The target was a nematode protein annotated as containing an ELP3-like N-terminal domain, and the sequence used may represent just one domain of it. Its binding site was a largely helical surface, rich in charged side chains, that took in a connecting loop.

Target sequence: MGKKIADNQQTKEELMAITVAEIVSHLIIAHKEKRDVNLNKLRGSISSKYGLTSQPKLTDIIAAVPTDYKDVLLPKLKAKP

Starting antibody Fv: VH: QVQLVQSGAELKKPGSSVKVSCKASGYTFTLFDINWVKQAPGQGLEWIGRIYPGYGDTHYNQDFKDKATLTVDKSTNTAYMELSSLRSEDTAVYYCARDESGELLDWGQGTLVTVSS VL: DIQMTQSPSTLSASVGDRVTITCKASENIGDFLSWYQQKPGKAPKLLIYGADKLHTGVPSRFSGSGSGTDFTLTISSLQPDDFATYYCGQGYSDPLTFGQGTKVEVK

In silico complex, binder last:
């Protein structure tokens, strides 16, 4: 019982990094599927999936965009609604 | 092309169980939840639950937590729903659907489960 | 649970008509509202997400509006392919819930 919690715990920093990577993966997939994504909904839903009470910053998401997708995704990410 | 292909129709007796499969292709299986939805004959849509294939996390509609069990096999990109203790009111078409943030983007073709004596 | 109430339940219309279907949520769901189209013997298909955004491949005669609790699906000029049943669904909180459906049928 007690060791289960310790064995499965991750730091907030690790969970945030996973959340950012997953958000970027969703952005890439939506681009390939020729559809839009509501970034705020995506940040919220994926953060909640990992139990985070704060959401990743836009600058962290931008920094995680792979080189191959920067030209496509960065204009969308830097545009304000 | 995103596809969700479900197993074929089932004719079951009361008290038995059934396992419906949903094979996904055309996207990264572990990044999107798979939802299951019930549609009884001539009726609307009722959410059963969802599973996140990445970690196997499940969330159930309380009405189905003693009826349905959701699993995945990541090696075959297949989601499963098992219905236990089948009764006549379980007769319905069951759909799987790919989820992003509560939006059901793509749906399987449906699996008719008929429960009769 | 969040209840979704559609109206009307059935709508008789002719090709070329403007069709309006409404959906009301029992609580504020922001814009976490989707519209699905279902034809007999077929799976539902996503039409509108985020209350007002067209899913890929959906004709521009479909539009959605609203936020909070009151939402509308509009078909500006009904086509033969549009006779179907339409469902709204909320993605704001578990359990996901759907309206009871609106059947659009030939007048």
């Amino acid at each position: 019982m007690g060791k289960k919690i310790a064995d499965n715990q991750q730091t907030k920093e690790e969970l945030m990094a996973i959340t950012v990577a997953e958000i970027v993966s969703h952005l890439i997939i939506a681009h390939k599927e020729k559809r839009d994504v509501n970034l705020n909904k995506l940040r919220g839903s994926i953060s909640s999936k990992y139990g985070l009470t704060s959401q990743p910053k836009l600058t962290d998401i931008i920094a995680a965009v792979p080189t191959d997708y920067k030209d496509v995704l960065l204009p969308k990410l830097k545009a304000k609604p | 092309q995103v596809q969700l292909v479900q197993s074929g129709a089932e004719l079951k007796k009361p008290g038995s169980s059934v396992k419906v499969s949903c094979k996904a292709s055309g996207y990264t299986f572990t990044l999107f939840d798979i939802n299951w939805v019930k549609q009884a004959p001539g009726q609307g849509l009722e959410w059963i639950g969802r599973i996140y294939p990445g970690y196997g996390d499940t969330h159930y509609n309380q009405d189905f937590k003693d009826k349905a069990t959701l699993t995945v096999d990541k090696s075959t990109n297949t989601a499963y729903m098992e219905l236990s203790s089948l009764r006549s009111e379980d007769t319905a078409v069951y759909y799987c659907a790919r989820d992003e943030s509560g939006e059901l983007l793509d749906w399987g073709q449906g699996t008719l489960v008929t429960v009769s004596s | 649970d969040i209840q979704m109430t559609q109206s009307p339940s059935t709508l008789s219309a002719s090709v070329g008509d403007r069709v309006t279907i409404t959906c009301k949520a029992s609580e504020n769901i922001g814009d976490f509202l989707s519209w699905y189209q279902q034809k007999p013997g077929k799976a539902p298909k996503l039409l509108i997400y985020g209350a007002d955004k067209l899913h890929t491949g959906v004709p521009s005669r479909f539009s959605g509006s609203g936020s909070g609790t009151d939402f509308t699906l509009t078909i500006s000029s009904l086509q033969p392919d549009d006779f179907a049943t339409y469902y709204c669904g909320q993605g704001y909180s578990d359990p996901l819930t759907f309206g009871q459906g609106t059947k659009v049928e030939v007048k």

All structures and binding effects described here were computed, and none was measured. Binder residues are marked HC (heavy chain) or LC (light chain) and numbered sequentially along each chain; unmarked residues belong to the target.

The site comprised a helical stretch from E22 to E33, the loop from K34 to N38, and another helical stretch from K41 to Y50. In the starting model, HC CDR-H1 lay against E22, H26 and I29, while CDR-H2 met E22, K49 and Y50. CDR-H3 formed salt bridges with E33, R35 and K41, and the LC touched the loop and K41. This antibody served as the initial working design.

HC S101→R, in CDR-H3, was predicted to be severely damaging. The serine had donated or accepted a hydrogen bond at S45, whereas the arginine design could not be placed reliably on the target. A long, positive side chain may have been hard to accommodate so close to K41.

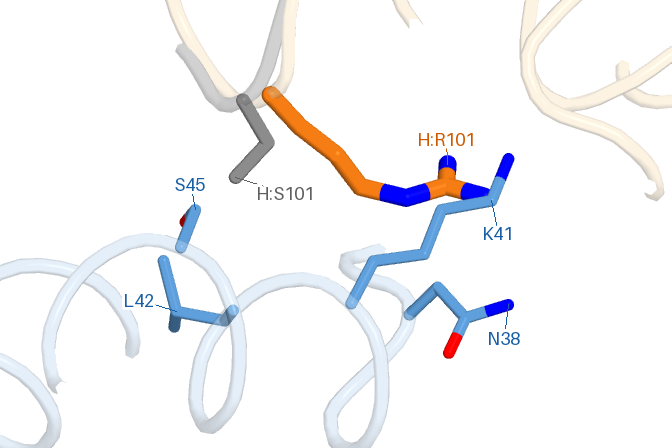
HC S101→R is overlaid on the earlier pose, with the old side chain gray, the new one orange, and target N38, K41, L42 and S45 blue. Each close-up shows one of several predicted models, with close polar atoms joined by dashes; the description keeps to bonds found in a majority of the models.

LC F32→D, in CDR-L1, came out ahead in the prediction. The phenylalanine had simply rested against K41; the aspartate kept that contact and added a salt bridge. Pairing with the lysine's charge probably explained the gain, and this became the working design.

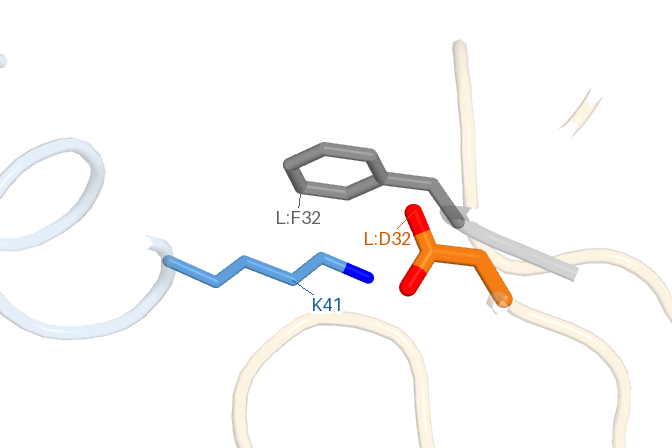
LC F32→D is shown with target K41.

Together, HC E100→D and HC S101→T were predicted to be neutral. The shorter acid kept the hydrogen bond to H26 and the salt bridge to R35, but lost its packing against H26. HC S101 by now lay against K41 and hydrogen-bonded to it through its own backbone; threonine did likewise and also reached L42. Neither substitution was kept.

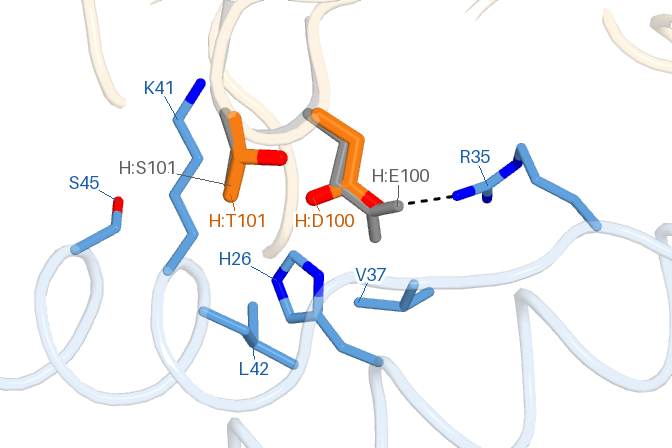
HC E100→D and HC S101→T are shown with target H26, R35, V37, K41, L42 and S45.

The design with HC E100→K ranked far lower, and its binding arrangement was uncertain. The glutamate had engaged both H26 and R35. Reversing its charge presumably replaced attraction to R35 with repulsion.

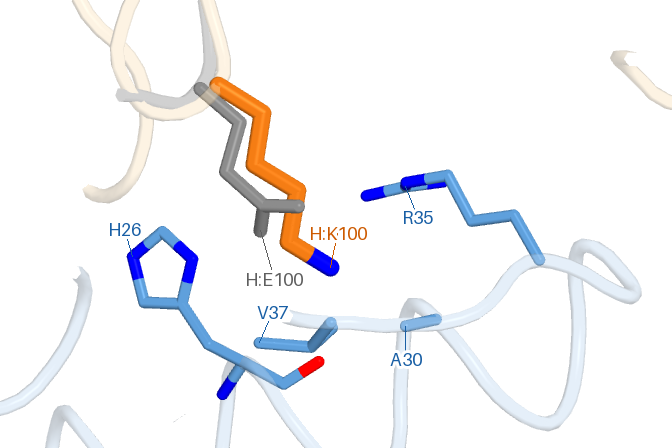
HC E100→K is overlaid on the earlier pose near target H26, A30, R35 and V37.

Combining HC Y52→F in CDR-H2 with HC E100→D was expected to hurt greatly. No dependable model of the complex emerged. The tyrosine had lain against K49 and hydrogen-bonded to E22, a bond phenylalanine cannot make. Because the aspartate had been tolerated in another pairing, suspicion fell on the phenylalanine or the combination, but neither substitution was tested alone.

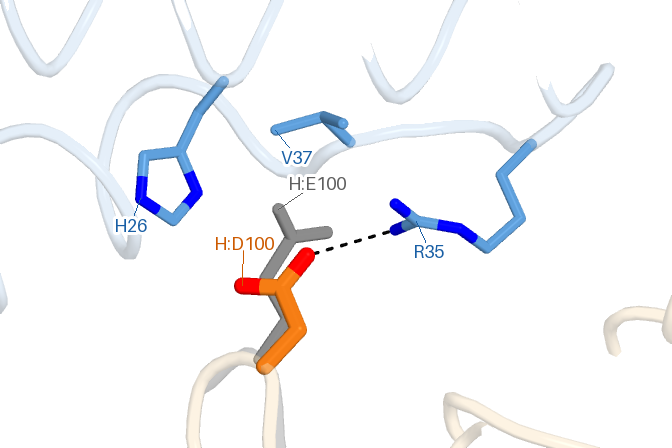
HC E100→D is shown with target H26, R35 and V37.

HC F32→T with LC Y49→K fell far behind in the prediction, leaving the complex ill defined. HC F32 had covered H26 and I29, while the framework residue LC Y49 had lain along R35 and D36 and hydrogen-bonded to the D36 backbone. Both rings were removed and a positive charge arrived near R35, so the blame could not be apportioned.

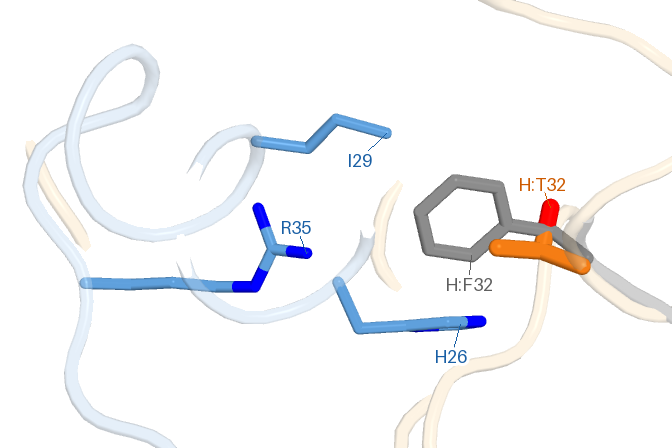
HC F32→T is overlaid on the earlier pose beside target H26, I29 and R35.

HC T30→I plus HC S101→G left the predicted ranking essentially unchanged. Neither residue at HC position 30 touched the target consistently. Glycine gave up the serine's packing against K41 but preserved the backbone hydrogen bond, suggesting that the side chain here contributed little. The working design stayed as it was.

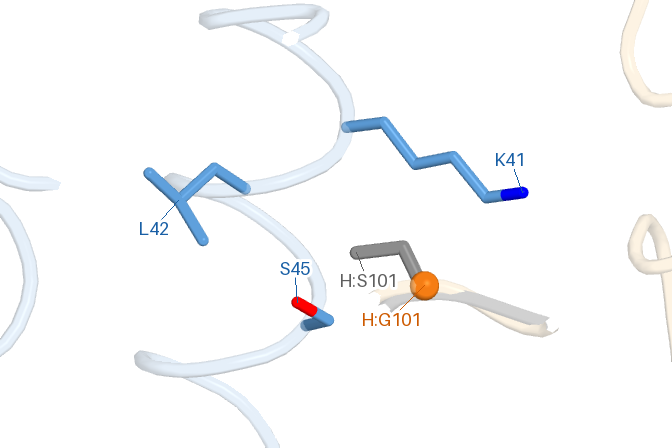
HC S101→G is shown with target K41, L42 and S45.

HC S101→F was predicted to be deleterious. The backbone bond to K41 survived, but the ring leaned on L42 and S45 instead of K41, and neighboring HC E100 lost its packing against H26. As with arginine, bulk seemed to be the difficulty: new contacts may have come at the cost of the loop's fit.

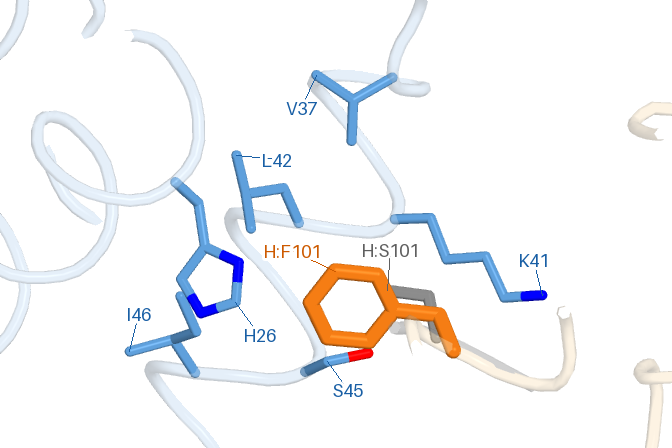
HC S101→F is shown among target H26, V37, K41, L42, S45 and I46.

With HC L105→F and LC D32→P, the design ranked much lower and had no trustworthy placement. The CDR-H3 leucine had rested against R35, and the aspartate had paired with K41. Proline cannot form that salt bridge and restricts the backbone, while phenylalanine might have crowded R35; either could have contributed.

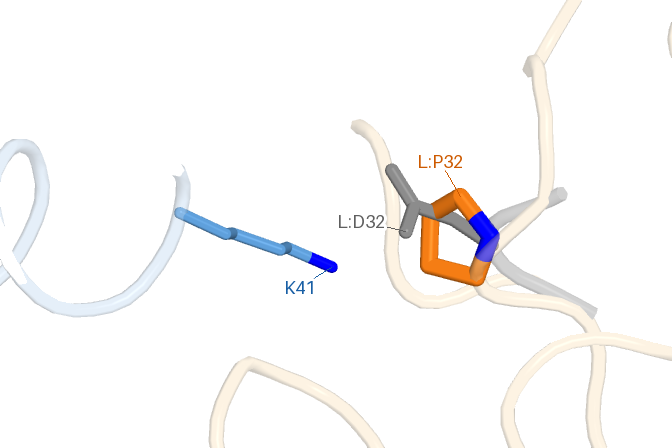
LC D32→P is overlaid on the earlier pose next to target K41.

LC D32→E was predicted to be tolerated, with no clear gain. Glutamate reproduced both the packing and the salt bridge with K41, so charge appeared to matter more than length. The aspartate was retained.

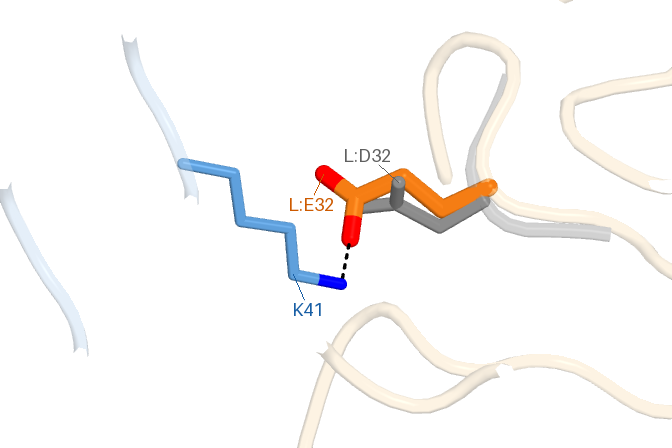
LC D32→E is shown with target K41.

For HC L31→Q, in CDR-H1, the predicted effect was strongly deleterious. Leucine had nestled against E22 while its backbone hydrogen-bonded to H26, but with glutamine the binding geometry became unreliable. Since glutamine has the same backbone, the likelier loss was a nonpolar side chain seated against the helix.

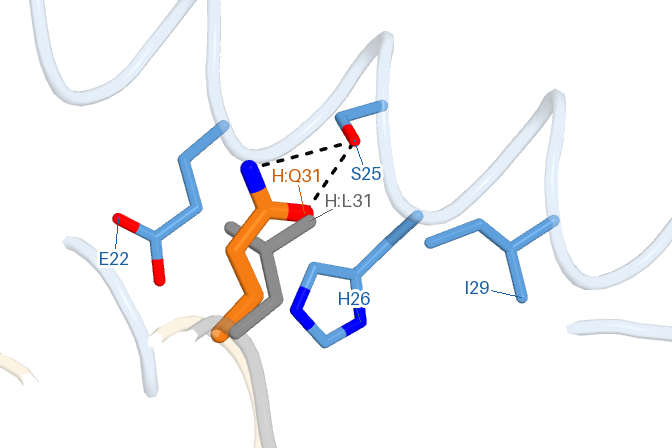
HC L31→Q is shown with target E22, S25, H26 and I29.

HC Y52→A and LC Y49→F together came out about level in the prediction and were not adopted. Alanine lost the contacts with E22 and K49, while phenylalanine kept only the packing against D36. Elsewhere, the salt bridge from HC D33 to K49 disappeared, as did HC L105's contact with R35 and LC T56's bond to the E33 backbone. In exchange, HC E100 reached L42 and LC T56 reached R35.

This rearrangement may have offset the losses. Neither tyrosine hydroxyl was indispensable in this setting, so the missing E22 bond was not enough to explain the earlier result with HC Y52→F.

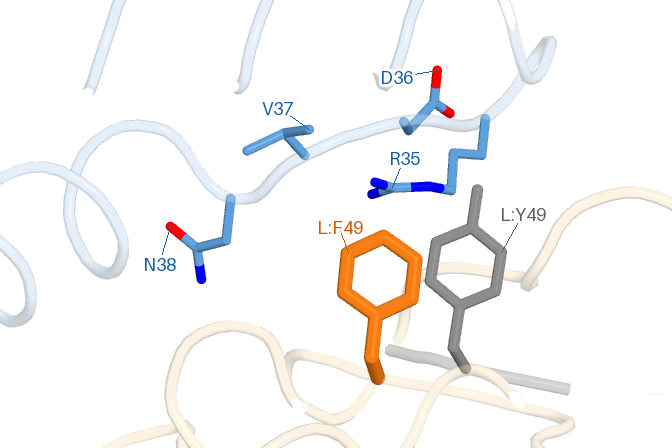
LC Y49→F is shown with target R35, D36, V37 and N38.

The pairing of HC G54→R and LC D31→T was predicted to be advantageous. The CDR-H2 glycine had made no lasting contact, whereas arginine formed a salt bridge with E22 and a hydrogen bond to Y50. The CDR-L1 aspartate had only grazed N38, and threonine had no persistent partner. The arginine was the more plausible source of the gain, although it was not tested alone. Both substitutions entered the working design.

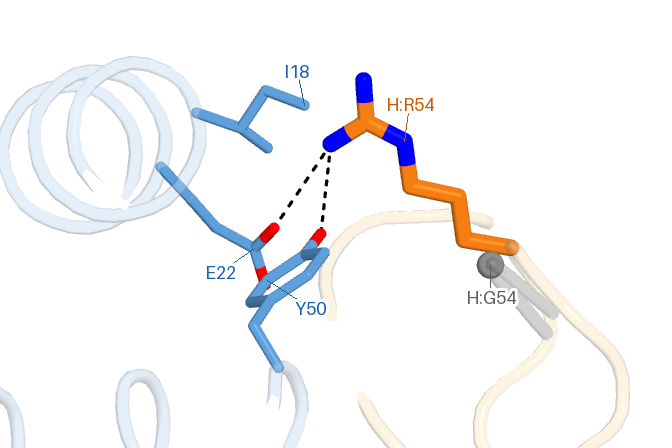
HC G54→R is shown with target I18, E22 and Y50.

HC R98→K with LC Y92→L came out far behind in the prediction. In CDR-H3, lysine kept the salt bridge to E33 and no longer sat close to the like-charged R35. In CDR-L3, leucine brushed K41 as lightly as tyrosine had. These contacts did not explain the drop.

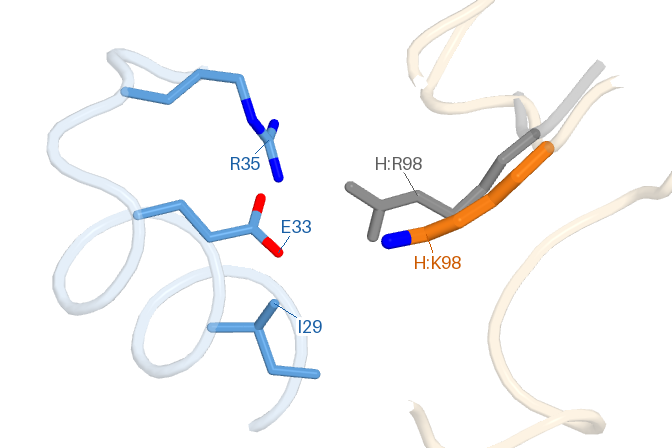
HC R98→K is shown with target I29, E33 and R35.

HC S101→N was predicted to be neutral and was not kept. Asparagine preserved the contacts with K41 and the S45 hydrogen bond that serine made in this working design. It also touched L42 and bonded to the N38 backbone. The position evidently had room for a modest side chain, but extra contacts brought no benefit.

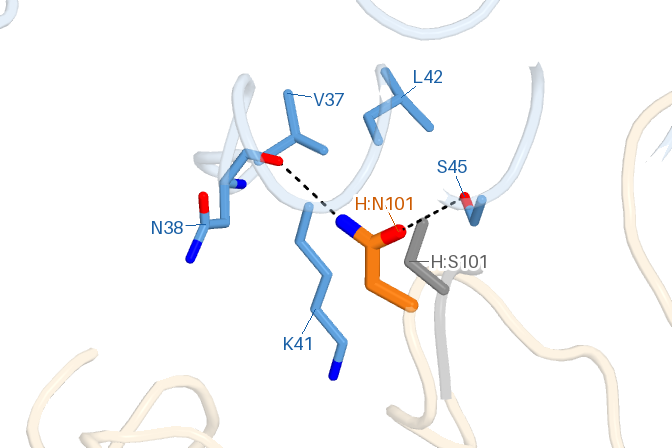
HC S101→N is shown with target V37, N38, K41, L42 and S45.

The design carrying HC Y52→E ranked lower. Glutamate still lay against K49, but the hydrogen bond to E22 was gone, and HC Y55 lost contact with Y50. Given that alanine had been tolerated in a pair, placing a negative charge near E22 may have mattered more than removing the ring.

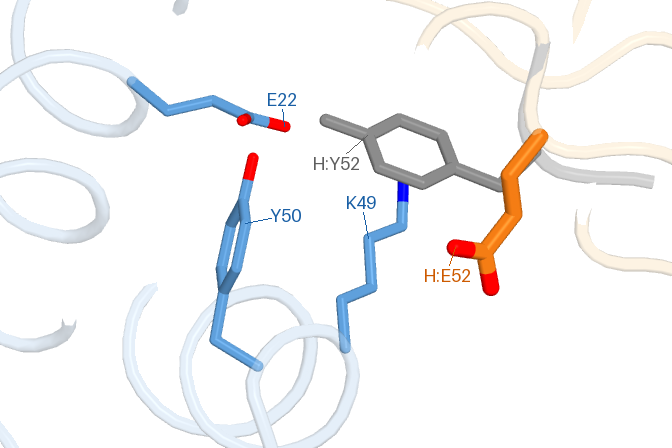
HC Y52→E is shown with target E22, K49 and Y50.

HC Y55→R, in CDR-H2, was expected to help. Arginine lay against Y50 just as tyrosine had, so the contacts alone did not account for the gain. A favorable interaction between its positive charge and the aromatic ring was one possibility. The substitution was carried into the working design.

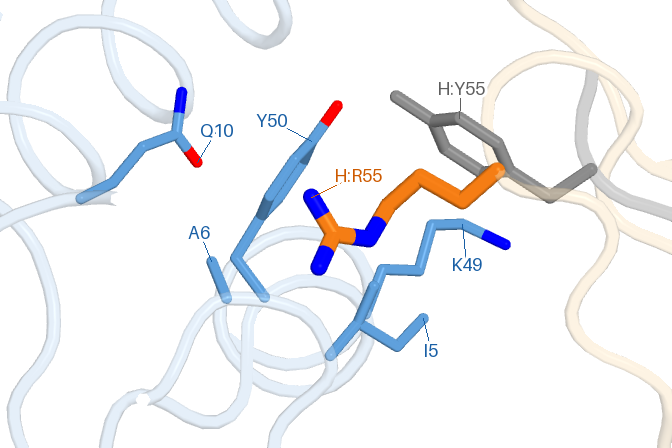
HC Y55→R is shown with target I5, A6, Q10, K49 and Y50.

The best design overall thus combined HC G54→R, HC Y55→R, LC D31→T and LC F32→D. It ranked far higher than the starting antibody, and its interface was predicted with confidence.

Final antibody Fv: VH: QVQLVQSGAELKKPGSSVKVSCKASGYTFTLFDINWVKQAPGQGLEWIGRIYPRRGDTHYNQDFKDKATLTVDKSTNTAYMELSSLRSEDTAVYYCARDESGELLDWGQGTLVTVSS VL: DIQMTQSPSTLSASVGDRVTITCKASENIGTDLSWYQQKPGKAPKLLIYGADKLHTGVPSRFSGSGSGTDFTLTISSLQPDDFATYYCGQGYSDPLTFGQGTKVEVK

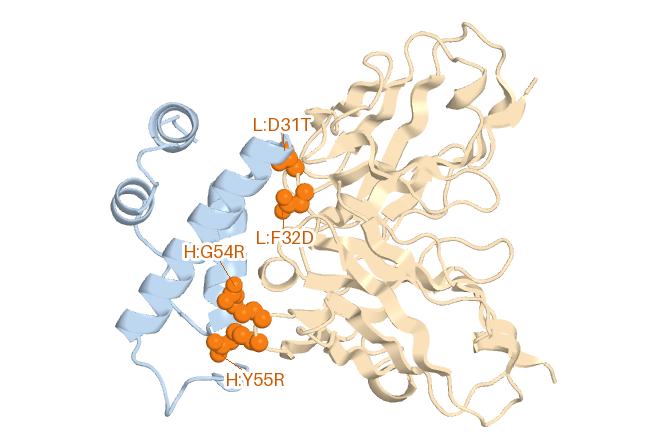
The final complex is shown with the target pale blue, the binder pale orange, and side chains that differ from the start as orange spheres.

Against this target, the predictions favored matching charges locally: an acid of either length at LC 32 for K41, an acid at HC 100 for R35 and H26, and arginines at HC 54 and HC 55 for the patch around E22 and Y50. They also favored nonpolar leucine at HC 31 against the helix. The best model retained HC F32 over H26 and I29, HC D33 paired with K49, HC R98 paired with E33, and HC L105 and LC Y49 along the target loop, although none of these was tested alone.

At HC 101, small or modest uncharged residues sufficed, consistent with a contact made mainly through the backbone. The predictions disfavored bulk there, a positive charge at HC 100, an acid at HC 52 and glutamine at HC 31.